Edits to a helical minibinder against an LptE family protein

The target was an LptE family protein from Spirosomataceae, possibly a single domain of it, and the binder was a 77-residue design with two helices.

Target sequence: MIIISCTLITGCKIYSFTGTTLSSELKTITIQNVVMGTAGGPANLTLTFTEKLKEYYQRNTSLKLKPNDADLLLESTIVGYELTPVSATSSDKAALNRLTIRVEVRFVNAKNEEENFEKEFSFYQDFPQEQTLSQVEGSLVPKIIDQLVLNIFTDTAAQW

Starting binder: DEEEEEYYQYQQLDQRLQQIQQQFYDMFKSNLRKFMKKFKKLVKKTGGNPKAIKKFRKKFYKSMARKMKLQLKLQLQ

Computed backbone of the complex, before any changes:
């Protein structure tokens, strides 16, 4: 009676162990500090981006942040901070400037190498040419970062 | 001057709406590509087991709904 009960308990543990531990269990993530790989942008750009990434993953997943050796690794490098004019498409349209941030992201899933990628993410905000970048940077940069963080998150941790 | 300000606001709104549409389109296209890749692998692994396919399809739809909700939440911020 007791021996049979121990065998059943052991069998359930073995089955659960083999069925749940290998294929889909992701518990930890390392989010490396965002690195500045280009000139430009406000001094706090990489810090702001890093904090928004970490906060987003913590708020929207059950993943635990680890400094290293996590199930998931996210490495991000800002490769562009660019101000370009936007040509009016007609004489009736206002002239705009475009602030673009480009970030190269390397994502590693230690449990499923098919999910690994290295990809550039880009987003922009337009503003009237009569405004200077210094006047609008404080409002536009957070909006650009928020969308970039969402795009990165949906390609990494919001998968099934 | 008031008409010019209204024109600028309309132009910015139109560009914002186009950006939102592009973000939803890019998200859908990327996820469809990933769905097809994973679906082909699942069919090969399971021999086309209908129960496995149904479970996989449910996971995909649930994931897409979550991503769309997150994108909408960002736009309403």
């Amino acid at each position: 009676m007791i021996i049979i009960s121990c065998t059943l308990i052991t069998g359930c543990k073995i089955y659960s162990f083999t069925g749940t531990t290998l294929s889909s269990e992701l518990k930890t993530i390392t989010i490396q500090n965002v690195v500045m790989g280009t000139a430009g942008g406000p001094a706090n750009l990489t810090l702001t981006f890093t904090e928004k990434l970490k906060e987003y993953y913590q708020r929207n997943t059950s993943l635990k942040l680890k400094p290293n050796d996590a199930d998931l690794l996210l490495e991000s490098t800002i490769v562009g901070y660019e101000l370009t004019p936007v040509s009016a498409t007609s004489s009736d349209k206002a002239a705009l400037n475009r602030l673009t941030i480009r970030v190269e992201v390397r994502f590693v899933n230690a449990k499923n190498e098919e999910e690994n990628f290295e990809k550039e993410f880009s987003f922009y905000q337009d503003f009237p040419q009569e405004q200077t970048l210094s006047q609008v940077e404080g409002s536009l940069v957070p909006k650009i970062i928020d969308q970039l963080v969402l795009n990165i998150f949906t390609d990494t941790a919001a998968q099934w | 001057d008031e008409e010019e300000e209204e024109y600028y606001q309309y132009q910015q709104l139109d560009q914002r709406l186009q950006q939102i549409q592009q973000q939803f389109y890019d998200m859908f296209k990327s996820n469809l590509r990933k769905f097809m890749k994973k679906f082909k692998k699942l069919v090969k692994k399971t021999g086309g087991n209908p129960k496995a396919i149904k479970k996989f399809r449910k996971k995909f739809y649930k994931s897409m709904a979550r991503k769309m909700k997150l994108q909408l939440k960002l736009q309403l911020q």

The site centred on a target helix running from D146 to D155, with W160 just beyond it, and extended over a strand at F123 and Y124 to a loop at K93 and A94. Binding was never measured; all structures and outcomes here were computed. Each design was made from the best one so far, called the template.

1. Q23V changed a glutamine on binder helix 1 that lay against target F123 and Q147 and hydrogen-bonded to Q147 and N151. With Q23V, the binder was expected to bind more tightly, and this design became the template. Valine gave up the hydrogen bonds but still met F123 and Q147. A compact nonpolar group probably suited the aromatic neighbour better than an amide, which must shed water to be buried.

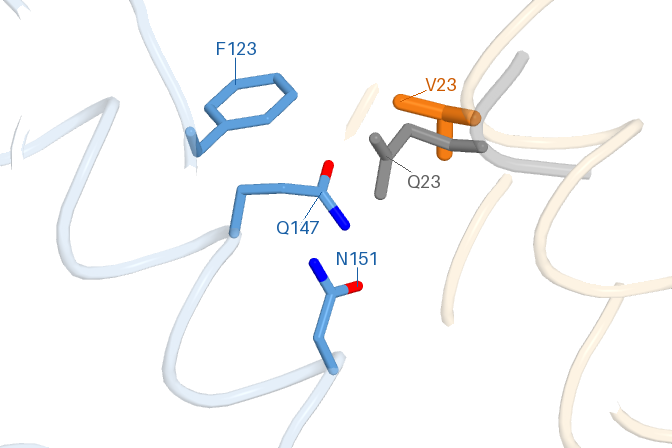
Q23V beside target F123, Q147 and N151, with the old side chain gray, the new one orange and target residues blue. The close-ups each come from a single predicted structure, whose polar contacts are dashed; the text goes by what most predictions agree on, which may be fewer bonds.

2. L74Q replaced a helix 2 leucine that rested on target D146, Q147 and L150. With L74Q in place, predicted binding was weaker than for the template, and the edit was dropped. Glutamine still reached D146 and L150 but lost Q147, suggesting that this face of the target helix preferred a branched hydrocarbon to a polar tip.

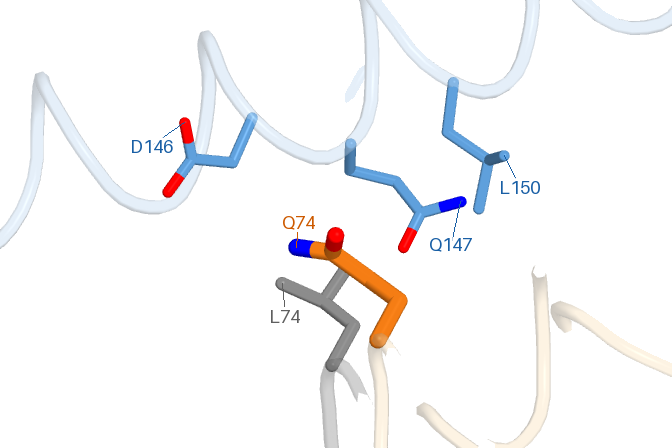
L74Q with target D146, Q147 and L150.

3. Y7W+F35L+Q71S involved both helices. Binder Y7 had lain on target D92 and K93, bonding to the K93 backbone; F35 had grazed target W160; and Q71 had hydrogen-bonded to target Q147 while touching L150. The design was flagged as probably far looser than the template and was discarded. The binder could not be placed reliably, leaving no new contacts to interpret and no way to single out an edit.

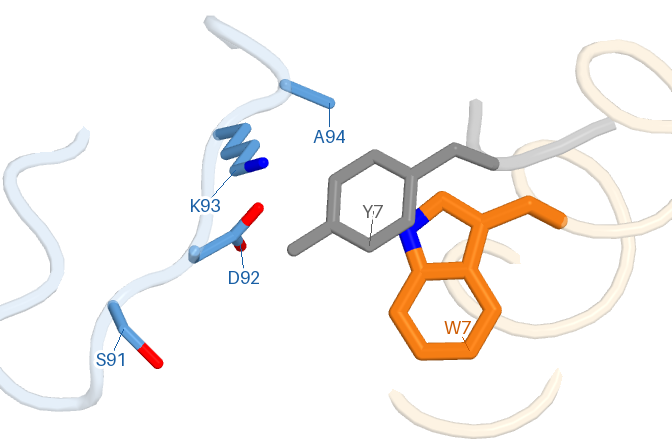
Y7W with target S91, D92, K93 and A94, the variant laid onto the earlier design's pose.

4. R66F+K67T removed adjacent positive charges from helix 2. R66 had bonded to the backbone of target N60 and touched F153, while K67 had bonded to the backbone of target T154 and lain along T154 and A158. Modelled binding was essentially preserved, and the template stood. The phenylalanine met target G19, T21 and F153, and the threonine touched only T154. Added packing may have offset the lost hydrogen bonds.

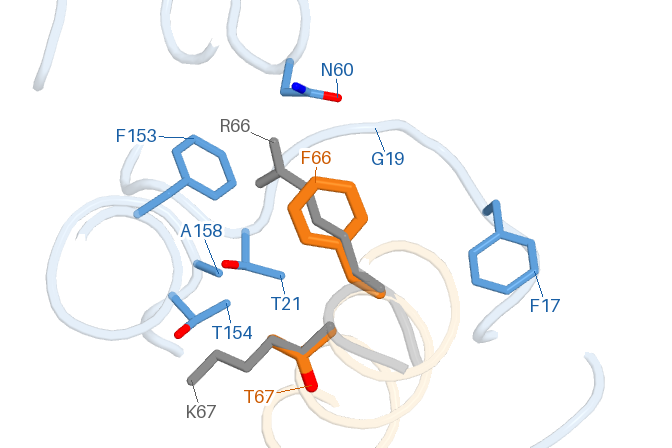
R66F+K67T with target G19, T21, N60, F153, T154 and A158, the old binder laid onto the new pose.

5. K34M+F35Y+K38R altered helix 1 residues around target W160, where K34 had also formed a salt bridge to target D155, and K38 one to target E115. Computed affinity stayed near that of the template, which was kept. Both bridges disappeared: M34 met target Q159 and W160, R38 kept W160, and Y35 had no lasting partner. Either the bridges were worth little in this pose or the new packing compensated.

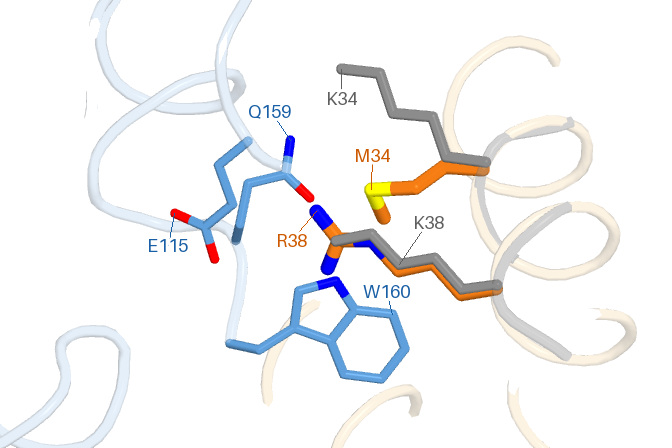
K38R and K34M with target E115, Q159 and W160, the old binder laid onto the new pose.

6. N31A+F35Y+K37L changed helix 1 positions that did little in this pose: N31 and F35 brushed target W160, and K37 had no stable contact. The variant was predicted to bind about as strongly as the template and was not adopted. None of the new side chains engaged the target, and binder K67 lost its bond to the target T154 backbone, apparently at little net cost.

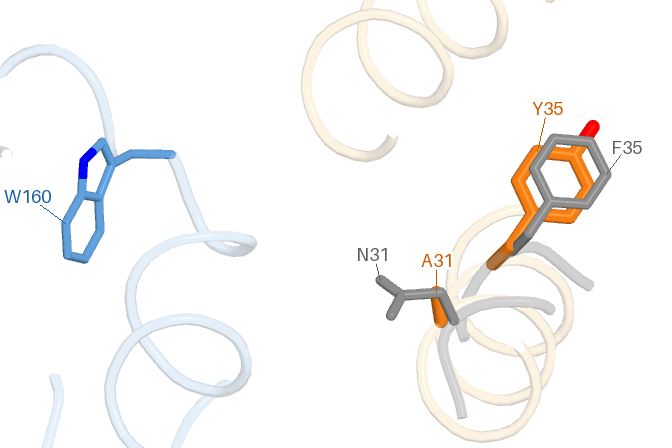
F35Y and N31A near target W160.

7. K34M alone removed the lysine that paired with target D155 and leaned on W160. With K34M, the binder was expected to bind about as tightly as before, so the template stayed. Methionine only skimmed target Q159. This isolated edit suggested that the D155 salt bridge was dispensable, as is common when water competes for both charges.

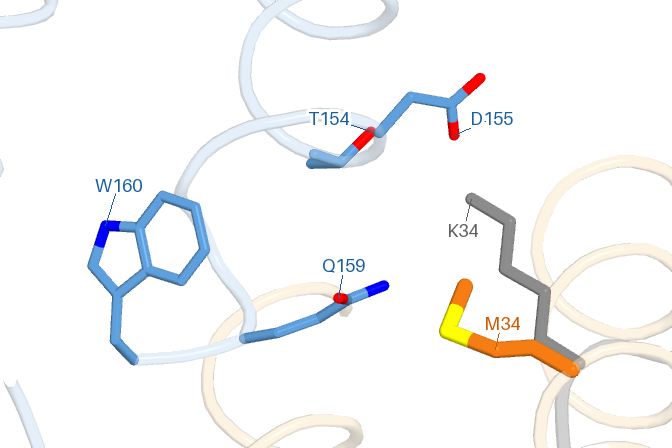
K34M with target T154, D155, Q159 and W160.

8. Y7Q+F35E replaced two helix 1 aromatics, the tyrosine on target D92 and K93 and the phenylalanine at the edge of target W160. With both in place, modelled binding was weaker than for the template, and they were dropped. Neither new residue held a contact, the pose shifted, and binder K38 came off W160. Losing the ring on the loop or putting a charge near the tryptophan could each have been responsible.

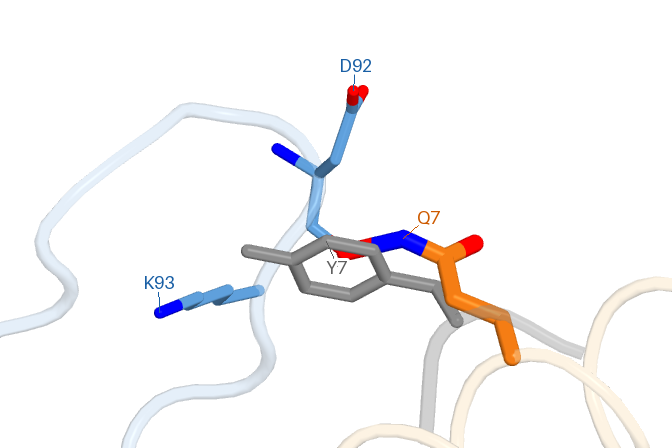
Y7Q with target D92 and K93, the old binder laid onto the new pose.

9. Y8E+K34E+Q75N changed binder residues that had respectively touched target A94, met target D155 and W160, and hydrogen-bonded to target Q147. The design came out as probably indistinguishable from the template in binding and was not kept. E34 still lay on W160, while E8 and N75 were disengaged. Binder R66 gained target T20, but the bridge from K38 to target E115 and the bond from K67 to target T154 were lost. These polar contacts seemed replaceable in this pose.

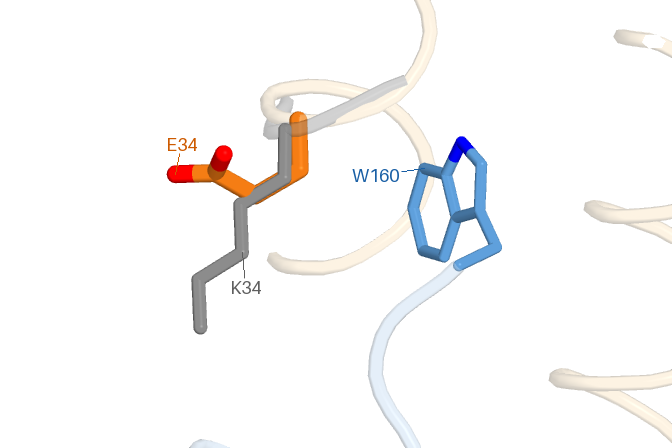
K34E with target W160, the old binder laid onto the new pose.

10. K34M+Y61H+Q75Y again removed the lysine at target D155 and W160, now with two helix 2 edits: Y61 had no stable partner, and Q75 had bonded to target Q147. Predicted binding was improved, and this became the template. The pose shifted, bringing M34 onto target E115, Q15 onto target Y124, M27 onto target T154 and S30 into a hydrogen bond with target D155. Binder V23 and R66 left target F123 and F153, respectively. Since K34M alone had been neutral, the gain presumably needed H61 or Y75, acting indirectly because neither held the target.

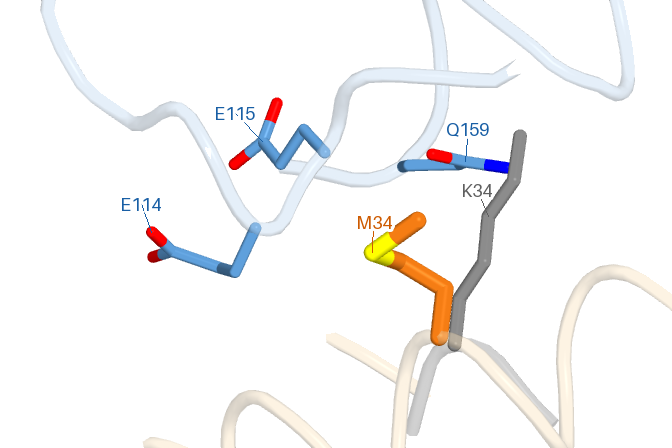
K34M with target E114, E115 and Q159, the old binder laid onto the new pose.

11. E4D shortened an acidic side chain near the start of helix 1 that had touched target K93. Computed affinity was roughly retained, and the template was unchanged. Aspartate no longer held K93, and binder Q15 lost its packing against target Y124, so neither contact appeared to contribute much.

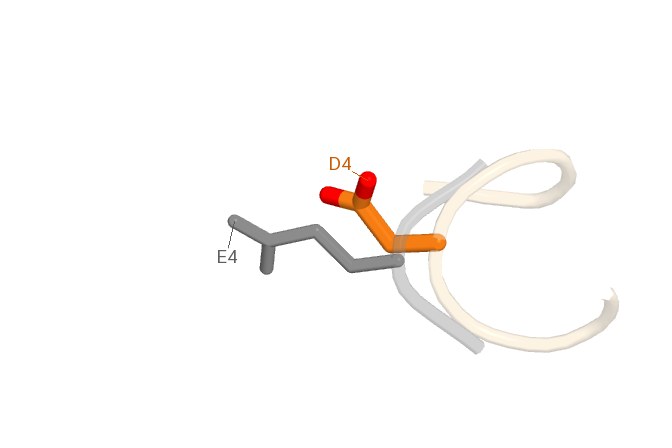
E4D, the old binder laid onto the new pose, with no target residue close enough to be drawn.

12. Y8F+K37L edited two distant parts of helix 1, where Y8 now sat on target L96 and P128 and K37 just reached target E114. The variant was predicted to bind more strongly than the template and replaced it. F8 kept L96, and L37 brushed E114 and E115. New hydrogen bonds joined binder S30 to target K119 and binder K41 to target N112. A ring without a hydroxyl may have suited L96, or the new bonds may have supplied the gain; the edits were not separated.

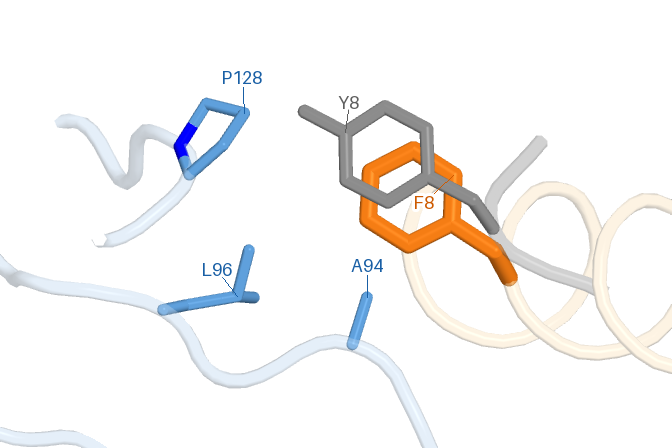
Y8F with target A94, L96 and P128.

13. Q19S+Q71M replaced a glutamine on each helix. Q19 had lain across target F123 and Y124 and bonded to the Y124 backbone, while Q71 had touched target L150 and bonded to Q147, N151 and T154. With these edits, the binder was expected to bind far less tightly, and they were discarded. No dependable pose emerged. Serine lacks glutamine's reach and methionine its amide, so either edit could have removed an anchor.

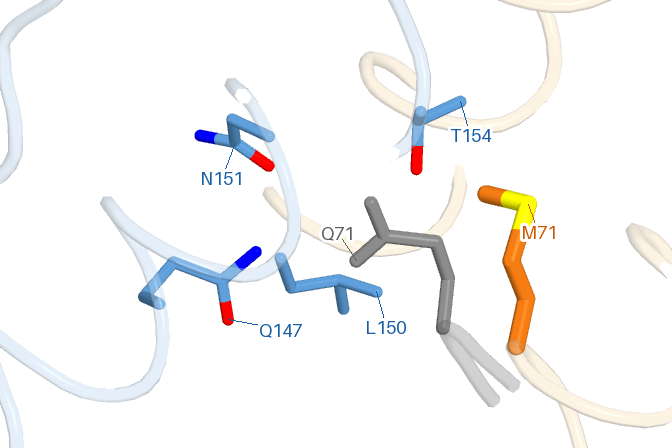
Q71M with target Q147, L150, N151 and T154.

14. D1S+K38R changed the binder's free N-terminal residue and a lysine that lay among target E115, A158 and W160, salt-bridged to E115. With both in place, modelled binding was about the same as for the template, which stayed. Arginine kept those contacts and added a bond to the A158 backbone. Binder R33 bonded to the backbone of target E114 and N116, and V23 met target N151. Losses may have balanced these gains, since binder S63 no longer bonded to W160 and K67 no longer rested on target A157.

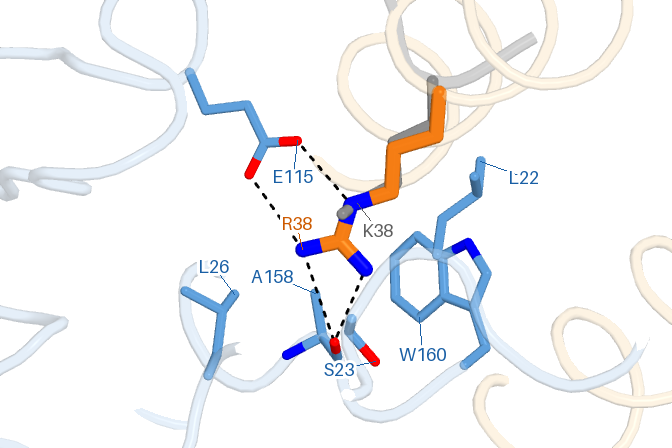
K38R with target E115, A158 and W160, and nearby target L22, S23 and L26.

15. K41Y replaced a helix 1 lysine that formed salt bridges with target E114 and E115 and a hydrogen bond with N112. It was flagged as probably looser than the template and dropped. Tyrosine found no lasting partner, and binder K67 lost its hold on target A157. This acidic patch most likely favored a flexible, positively charged side chain over a neutral ring.

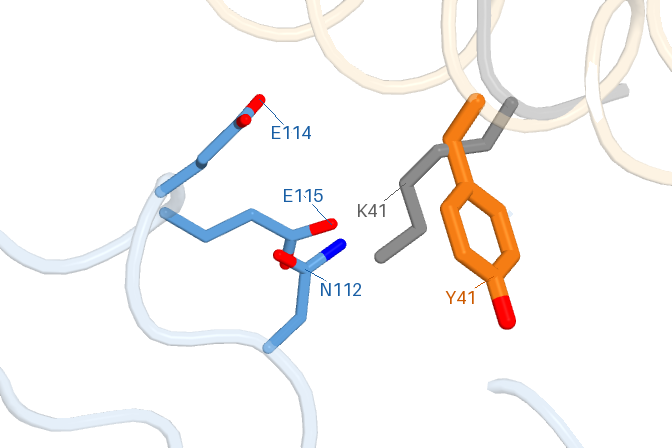
K41Y with target N112, E114 and E115.

16. F56L trimmed a helix 2 aromatic that sat against target W160. Predicted binding under F56L was impaired, and the template stood. Leucine still touched W160, but the binder adopted a different pose. The broad, flat phenyl ring may have positioned the tryptophan, or the binder's own helices, in a way leucine could not.

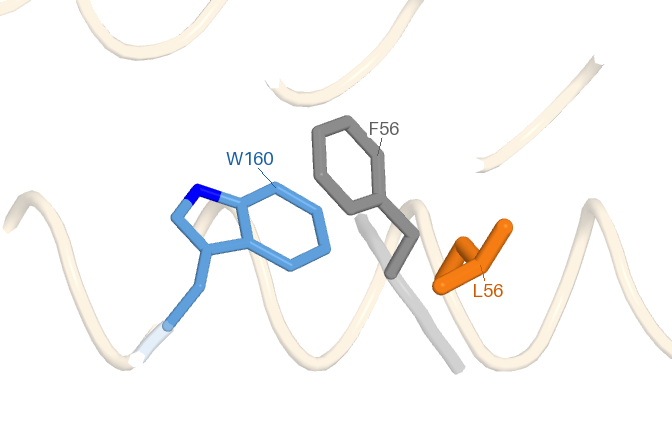
F56L with target W160, the old binder laid onto the new pose.

17. N31D changed a helix 1 asparagine that by now hydrogen-bonded to the backbone of target T154. Computed affinity fell relative to the template, and the edit was dropped. Aspartate merely grazed target W160, and the pose shifted. Binder K67 gained target A158, but Y7 left target K93, and S30 and S63 lost their bonds to target K119 and W160. Aspartate cannot donate a hydrogen bond to a carbonyl and may also have been repelled by target D155. Alanine had been tolerated here in design 6, before this bond formed.

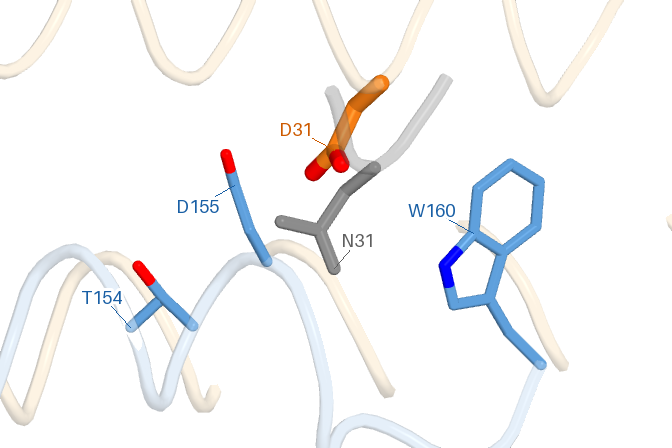
N31D with target T154, D155 and W160.

18. Q11Y+R66F+K69R changed two residues with no stable contact in the template, Q11 on helix 1 and K69 on helix 2, plus the arginine bonded to the target N60 backbone. The variant was predicted to bind less strongly than the template and was set aside. Y11 met target A88, A94 and L96; F66 covered target T18 to T20, F153 and A158; and R69 skimmed target S16 and F17. The pose shifted, giving binder Q15, V23 and K38 new contacts but pulling Y7, Q15 and M27 off target K93, Y124 and T154. The added bulk may have unseated the binder, although R66F had been tolerated in design 4.

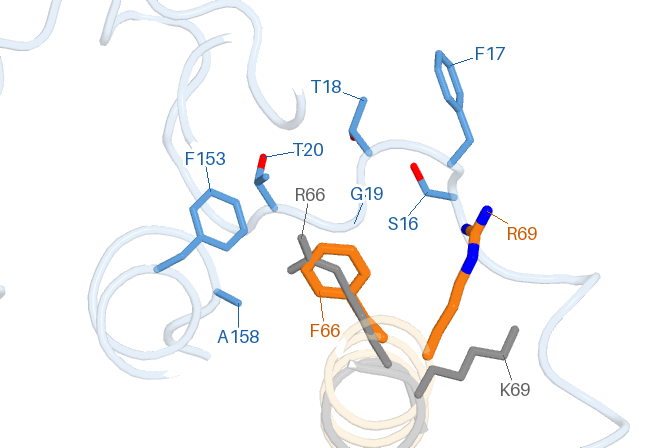
R66F and K69R with target S16 to T20, F153 and A158, the old binder laid onto the new pose.

The best design overall was design 12, carrying Y8F+Q23V+K34M+K37L+Y61H+Q75Y. Its predicted binding was far better than that of the starting binder, and its interface was modelled with confidence.

Final binder: DEEEEEYFQYQQLDQRLQQIQQVFYDMFKSNLRMFMLKFKKLVKKTGGNPKAIKKFRKKFHKSMARKMKLQLKLYLQ

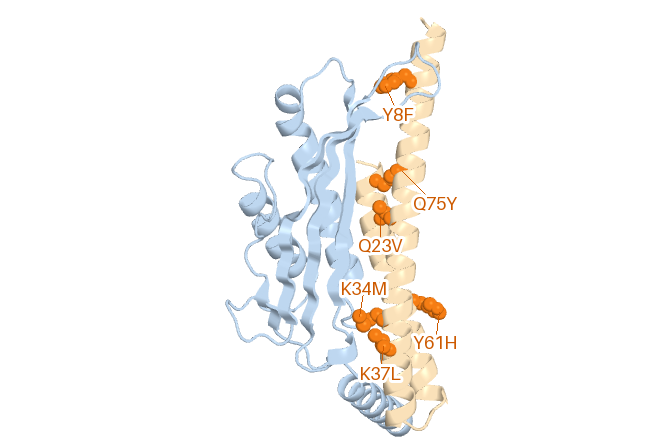
The whole final complex, target pale blue and binder pale orange, with side chains that differ from the start as orange spheres.

The predictions favored nonpolar cover on two parts of the target. Binder L70 and L74 lay on the helix around target L150, while F35, F56 and F60, helped by M34, K38, K59 and S63, surrounded target W160. Single edits supported leucine at binder position 74, phenylalanine at 56 and valine over glutamine at 23, although V23 held no stable contact in the final pose. Binder Y7 and F8 supplied rings for target K93 and L96, with evidence only from combined edits.

The favored polar residues had specific partners: a lysine at binder position 41 for target E114 and E115, and a neutral hydrogen-bond donor at 31 for the target T154 backbone. Binder Q19, on the target strand, and Q71, on the target helix, also looked worth keeping. Both designs with large predicted losses had replaced Q71, though never alone. Binder positions 1, 4 and 34 were forgiving, and 38 accepted arginine.

The predictions argued against a polar residue at binder position 74, a smaller aliphatic one at 56, an acid at 31 and trading the charge at 41 for a ring. They also gave no reason to add aromatic bulk at 11 or 66 simply to touch more of the target.